# Designing a minibinder against a putative endonuclease

The target is a putative endonuclease from Fibrobacteraceae.

Target sequence: MNFYRMHYVYMLLCQGGRIYTGYATDVQKRFEAHCAGKGAKFTRAFPPQKILKIFELESKHDALRLEAFIKKCAPEAKRSFIALPNGKLPDF

Starting minibinder: EEELEEELEKKGFSKEQIKQVKEGKKLIKEAMKSGNFEPFKNFVKKHLGSGNSALAKLVDSAISFYDEDPELVGKVLLAIVIALAEPNQ

Modelled complex:
């Protein structure tokens, strides 16, 4: 299992307390792109301040499903994801 | 199941905290079989210890997503249960 790519869902604190959720295989590189204004329309309008949360998923499919779920959450629920630990979601 | 217990011990969870996590996991499984999440919601409220509804709202959002992705919901709810048991959250 040493050669498959890891998949991440990350959450950024942006200007005005706004939260951006994204998918990446390299979160630090993607964050740098956001900071350089090369990321997304949202993060160009509301510049990123820091990475708040990184979740690790074993497949792109799982990561995209988590990203979609977080994006559908109301702001209060979305912020509650920050209280969860970084890293892998537990198996269920 | 034993893998979860080992991971929690490694992270420094006490026997009582692990027991709490296992109770929460059992309630999630029962809710998924029955379709009734009220016992699980009550468990979460009990262990929050306050009227703060932030994690309770995350539980509600996850449950509302259940039909779309039950596996993901199970993982998210268990992550909440683990966070509730951790002493410095």
């Amino acid at each position: 299992m040493n050669f498959y790519r890891m998949h991440y869902v990350y959450m950024l604190l942006c200007q005005g307390g706004r939260i951006y959720t994204g998918y990446a295989t390299d979160v630090q590189k993607r964050f740098e792109a956001h900071c350089a204004g090369k990321g997304a329309k949202f993060t160009r309008a509301f510049p990123p301040q820091k990475i708040l949360k990184i979740f690790e998923l074993e497949s792109k499919h799982d990561a995209l499903r988590l990203e979609a779920f977080i994006k559908k959450c109301a702001p209060e629920a979305k912020r509650s994801f920050i209280a969860l630990p970084n890293g892998k979601l537990p198996d269920f | 199941e034993e893998e979860l217990e080992e991971e929690l011990e490694k992270k420094g969870f006490s026997k009582e905290q692990i027991k709490q996590v296992k109770e929460g996991k059992k309630l999630i499984k029962e809710a998924m079989k029955s379709g009734n999440f009220e016992p699980f919601k009550n468990f979460v409220k009990k262990h929050l210890g306050s009227g703060n509804s932030a994690l309770a709202k995350l539980v509600d959002s996850a449950i509302s997503f259940y039909d779309e992705d039950p596996e993901l919901v199970g993982k998210v709810l268990l992550a909440i249960v683990i966070a509730l048991a951790e002493p410095n959250q």

None of these binders has been made or tested, so every structure and binding effect is a prediction.

## The binder's fourth and fifth helices

Is binding gained or reduced by changing binder glutamate 1 to aspartate and lysine 57 to valine? Gained, the prediction says, and this variant becomes the incumbent, the design that later substitutions build on until a better one replaces it. Position 1 has no steady target contact either way. Val57 gives up lysine's salt bridge to target Glu76 but rests against both Glu76 and Ala77. A compact side chain may suit this spot, though the substitutions are not tested separately.

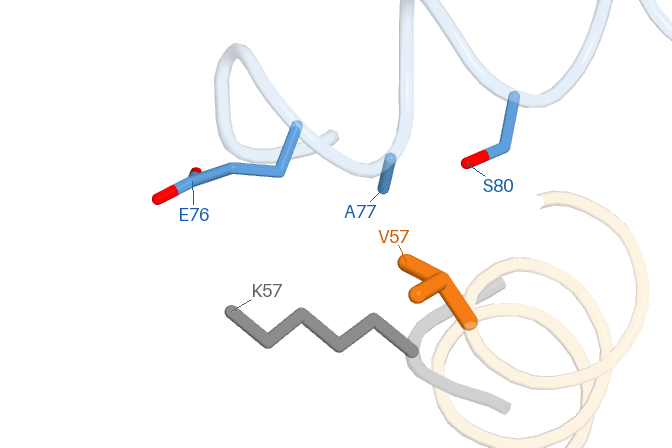
Lysine 57 to valine beside target Glu76, Ala77 and Ser80, with the old side chain gray, the new one orange and target residues blue. Each close-up shows one of several predicted models, with close polar atoms joined by dashes; the text follows the consensus of the predictions, so the two can differ.

With glutamate 71 to asparagine and lysine 75 to leucine, is binding tightened or loosened? Seemingly neither in the model, so the incumbent stays. Salt bridges to target Arg65 and Asp62 disappear, while the new leucine meets target Leu89. That nonpolar contact may offset the loss, or the bridges may contribute little.

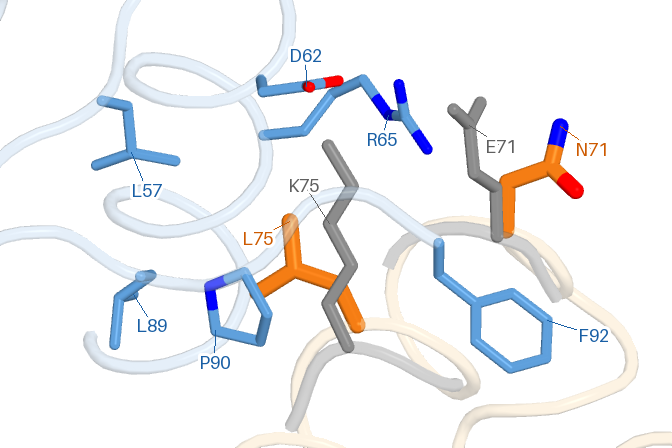
Lysine 75 to leucine and glutamate 71 to asparagine, near target Asp62, Arg65 and Leu89.

Does alanine 54 to serine make the binder less effective? No, it is predicted to bind about equally well, and alanine stays. Both residues touch target Ser80 and form a backbone hydrogen bond with it, so the added hydroxyl appears to offer nothing new.

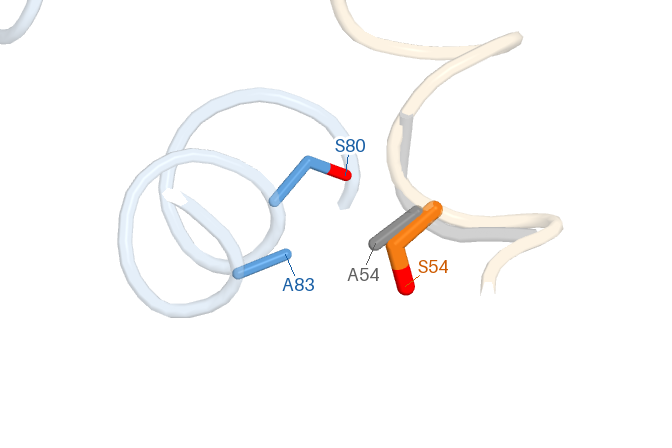
Alanine 54 to serine, with target Ser80 and Ala83.

What about isoleucine 82 to valine: gain, loss or wash? A predicted wash, and it is not kept. The shorter valine loses steady contact with target Pro90, which suggests that this particular contact is dispensable.

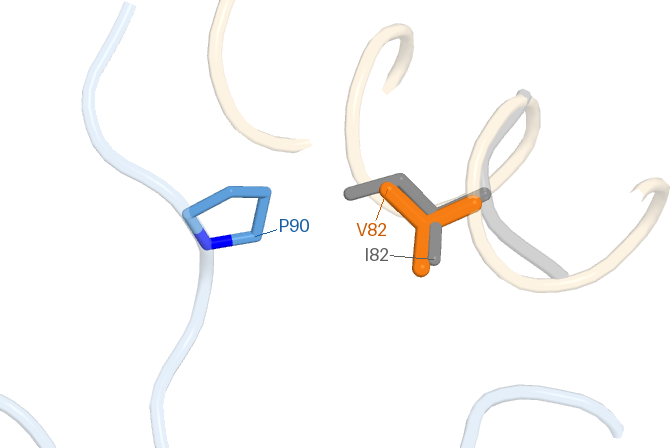
Isoleucine 82 to valine, with target Pro90.

Would passing over binder leucine 84 to isoleucine mean missing a better design? No, computed binding is about the same, and leucine stays. Neither isomer makes steady contact with the target.

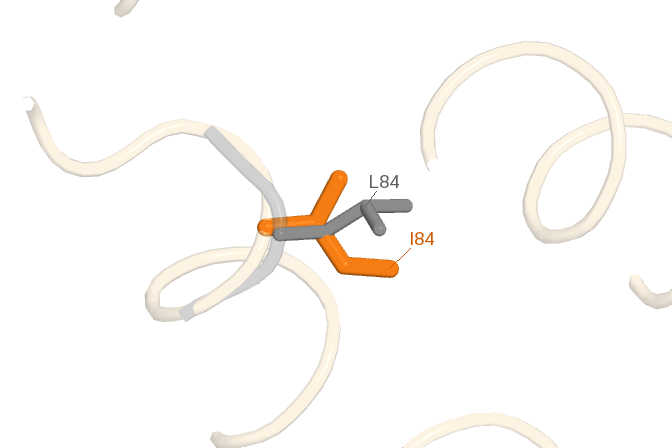
Binder leucine 84 to isoleucine, with no target residue near enough to draw.

## Around the target's Phe92 and Phe69

Is binding gained or reduced with lysine 25 to tryptophan and methionine 32 to isoleucine? Reduced, in the prediction, so both are discarded. Trp25 touches the target's terminal Phe92 as lysine does, but binder positions 28, 29 and 32 lose that ring, while binder Glu3 and Leu4 pick it up. Binder Glu71 also ends up near the like-charged target Asp91. The target's tail seems to settle less favorably.

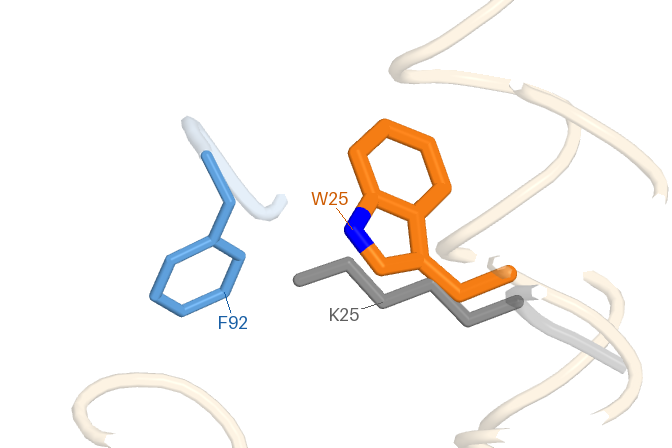
Lysine 25 to tryptophan, with target Phe92.

With serine 61 to alanine, is binding tightened or loosened? Tightened, by the look of the model, and Ala61 joins the incumbent. Either residue only grazes target Phe69, Cys73 and Ala77, and binder Ala54 loses its backbone hydrogen bond to target Ser80, so the contacts do not explain the gain. Removing a hydroxyl from largely nonpolar surroundings may help.

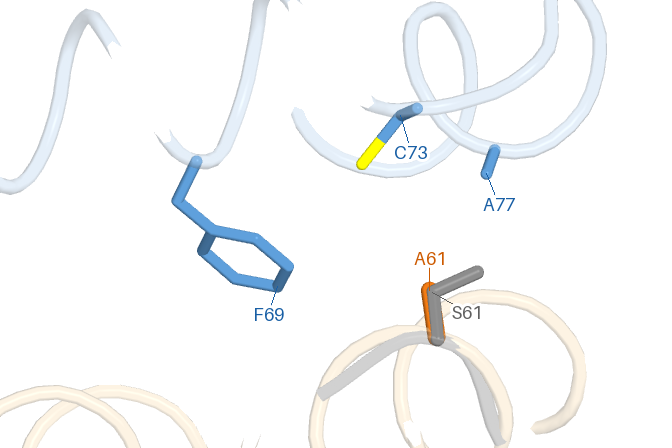
Serine 61 to alanine, with target Phe69, Cys73 and Ala77.

Does glutamate 71 to glutamine render the binder less effective? No, predicted binding holds level, and glutamate stays. The neutral amide gives up the salt bridge to target Arg65, a further hint that this bridge matters little.

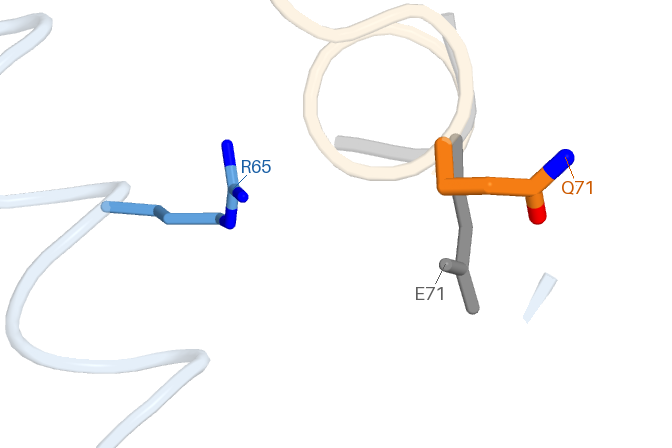
Glutamate 71 to glutamine, with target Arg65.

A quick check on phenylalanine 65 to tyrosine: gain, loss or wash? A computed gain, making this variant the incumbent. Both rings lie against target Phe69. The added hydroxyl is the only chemical difference, but no new contact accounts for its benefit.

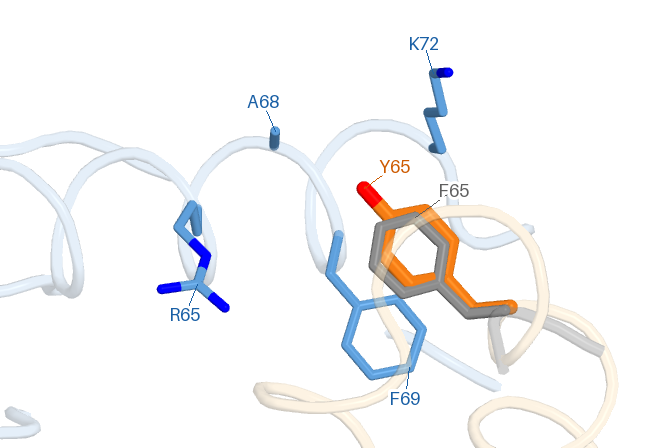
Binder phenylalanine 65 to tyrosine, with target Arg65, Ala68, Phe69 and Lys72.

## The target's helix around Ser80 and the loop beyond

Would skipping leucine 55 to glutamate together with glutamate 68 to glutamine mean missing a better binder? No, predicted binding declines, and the pair is dropped. Binder position 55 loses its contact with target Ala83, and binder Ala79 loses target Leu84. Position 68 only brushes target Lys72 either way, so putting a charge at a nonpolar contact is the likelier cause.

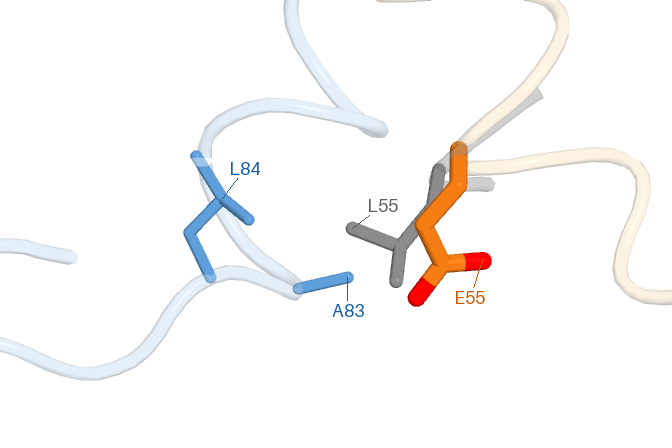
Leucine 55 to glutamate, with target Ala83 and Leu84.

Is binding gained or reduced with valine 57 to proline? Neither, the model says, and valine stays. Proline keeps target Glu76 but lets go of Ala77 and Ser80. Other contacts shuffle, perhaps in compensation: binder Ala54 regains its hydrogen bond, and binder Leu58 trades target Leu84 for Phe69.

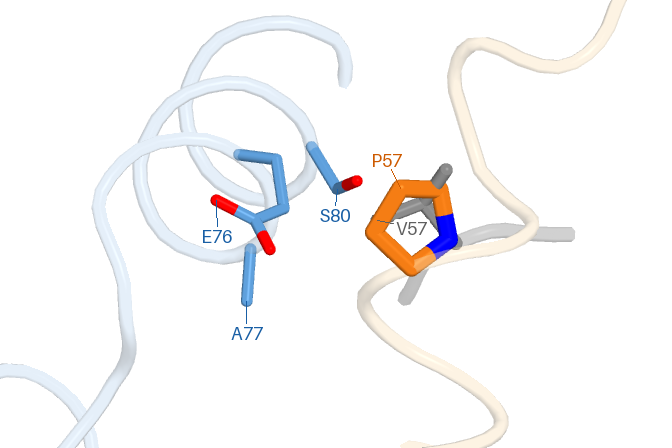
Valine 57 to proline, with target Glu76, Ala77 and Ser80.

With valine 57 to threonine and alanine 79 to tyrosine, is binding tightened or loosened? Tightened, by the look of the prediction, and both enter the incumbent. Threonine, similar in shape to valine, keeps the same partners. Where alanine reaches only target Leu84 and Pro90, Tyr79 also meets Phe55, Pro85, Gly87 and Leu89, and hydrogen-bonds to the backbone of Pro85, Asn86 and Gly87. Loops often leave backbone groups free to pair, which suits a ring tipped with a hydroxyl. Tyrosine plausibly drives the gain, though no variant isolates it.

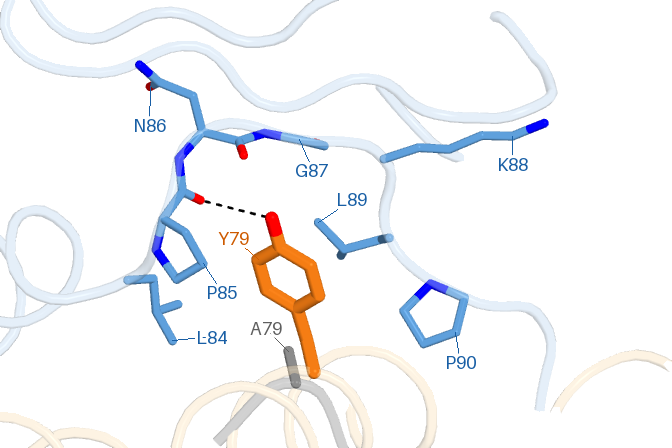
Alanine 79 to tyrosine, beside the target loop from Leu84 to Pro90.

## The target's tail and neighboring helices

Does changing threonine 57 to histidine and lysine 75 to asparagine make the binder less effective? Yes, modelled binding weakens, and the incumbent stands. His57 hydrogen-bonds to target Glu76 but loses threonine's fit along Glu76, Ala77 and Ser80. Asn75 swaps salt bridges to target Asp62 and Asp91 for contact with Pro90 and a hydrogen bond to the Phe92 backbone. The new bonds apparently fail to cover the losses.

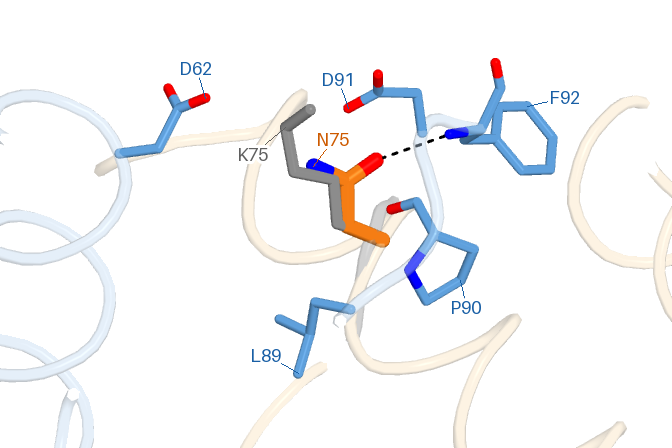
Lysine 75 to asparagine, with target Asp62, Pro90, Asp91 and Phe92.

How about lysine 25 to isoleucine with glycine 74 to methionine: gain, loss or wash? A predicted loss, so neither is kept. Met74 presses against target Phe92, which glycine only skims, but binder positions 25, 28, 29 and 32 all lose that ring. Methionine may crowd it away from the second helix, or isoleucine may hold it poorly.

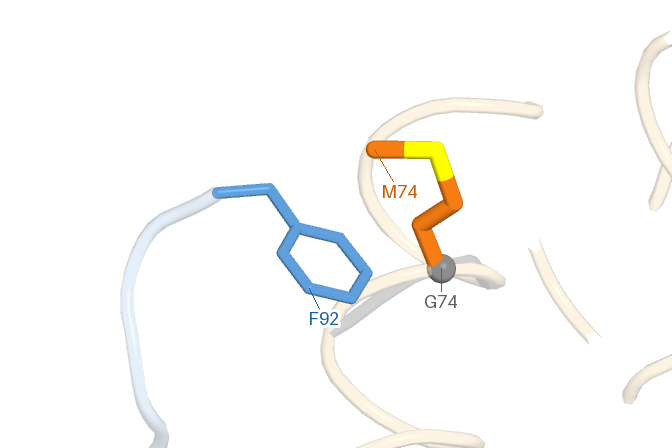
Glycine 74 to methionine, with target Phe92.

Would leaving out valine 76 to phenylalanine mean missing a better binder? No, it is expected to bind about the same, and valine stays. The ring keeps target Phe69 and adds Phe81 and Leu84, but binder Ala62 loses target Phe69 and binder Thr57 loses target Glu76. The gains and losses may cancel.

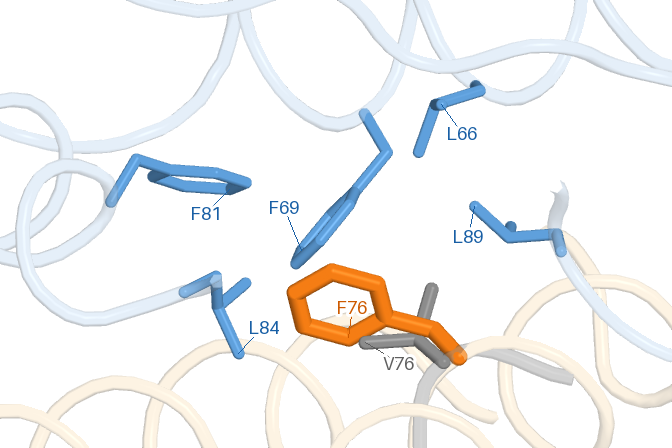
Binder valine 76 to phenylalanine, with target Phe69, Phe81 and Leu84.

Is binding gained or reduced with alanine 61 to valine and lysine 75 to phenylalanine? Greatly reduced, the prediction says, and the variant is discarded. Phe75 forfeits the salt bridges to target Asp62 and Asp91 while hardly reaching Leu89, Pro90 and Phe92. Val61 meets target Ala77, and binder Thr57 loses both Ala77 and Ser80. Lost charge pairing and added bulk could each contribute.

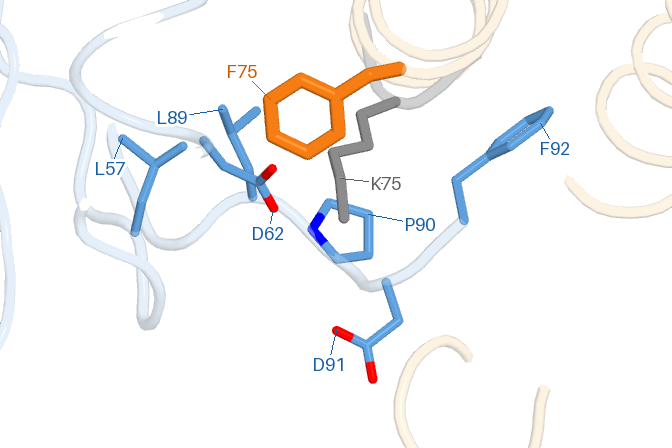
Lysine 75 to phenylalanine, with target Asp62, Leu89, Pro90, Asp91 and Phe92.

With threonine 57 to lysine and tyrosine 65 to phenylalanine, is binding tightened or loosened? Loosened, judging by the model, so the incumbent holds. Both substitutions restore starting residues. Lys57 recovers its salt bridge to target Glu76 at the expense of Ala77 and Ser80, while Phe65 still lies against target Phe69. The decline agrees with the earlier results at both positions.

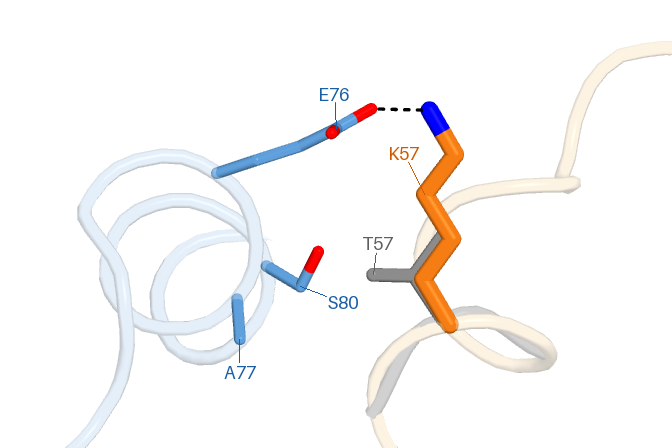
Threonine 57 to lysine, with target Glu76, Ala77 and Ser80.

## The whole interface

The best design overall is the last incumbent: DEELEEELEKKGFSKEQIKQVKEGKKLIKEAMKSGNFEPFKNFVKKHLGSGNSALATLVDAAISYYDEDPELVGKVLLYIVIALAEPNQ

It carries glutamate 1 to aspartate, lysine 57 to threonine, serine 61 to alanine, phenylalanine 65 to tyrosine and alanine 79 to tyrosine. It is predicted to bind far better than the start, and its interface is modelled with confidence.

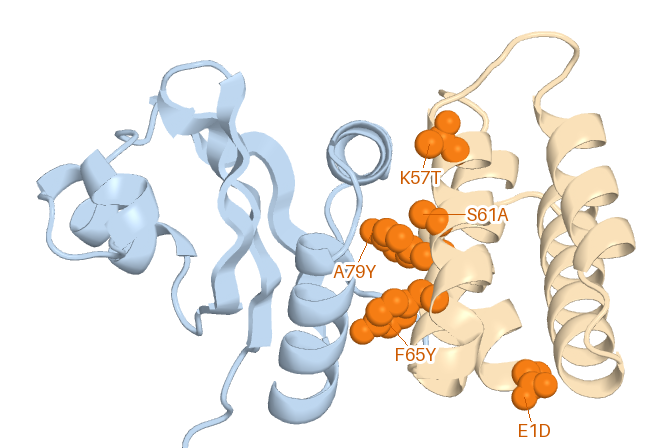
The final complex, with the target pale blue, the binder pale orange and side chains that differ from the start as orange spheres.

The predictions favor a nonpolar center, with binder Leu55, Leu58, Leu72 and Val76 covering the target surface around Phe69, Phe81 and Leu84. Around it, they favor compact threonine or valine at binder position 57, alanine at 61, tyrosine at 65 against target Phe69, and tyrosine at 79 to reach the backbone of the target's loop. They also favor leaving binder Lys25, Ile28, Lys29 and Met32 to cradle target Phe92. Binder Lys75 looks replaceable early on, but worth keeping once it bridges both target Asp62 and Asp91.

The warnings all come from paired substitutions, so they are tentative. The predictions disfavor a negative charge at binder position 55, lysine or histidine at 57, extra bulk at 61, and changes at 25, 32 or 74 that separate target Phe92 from the binder's second helix.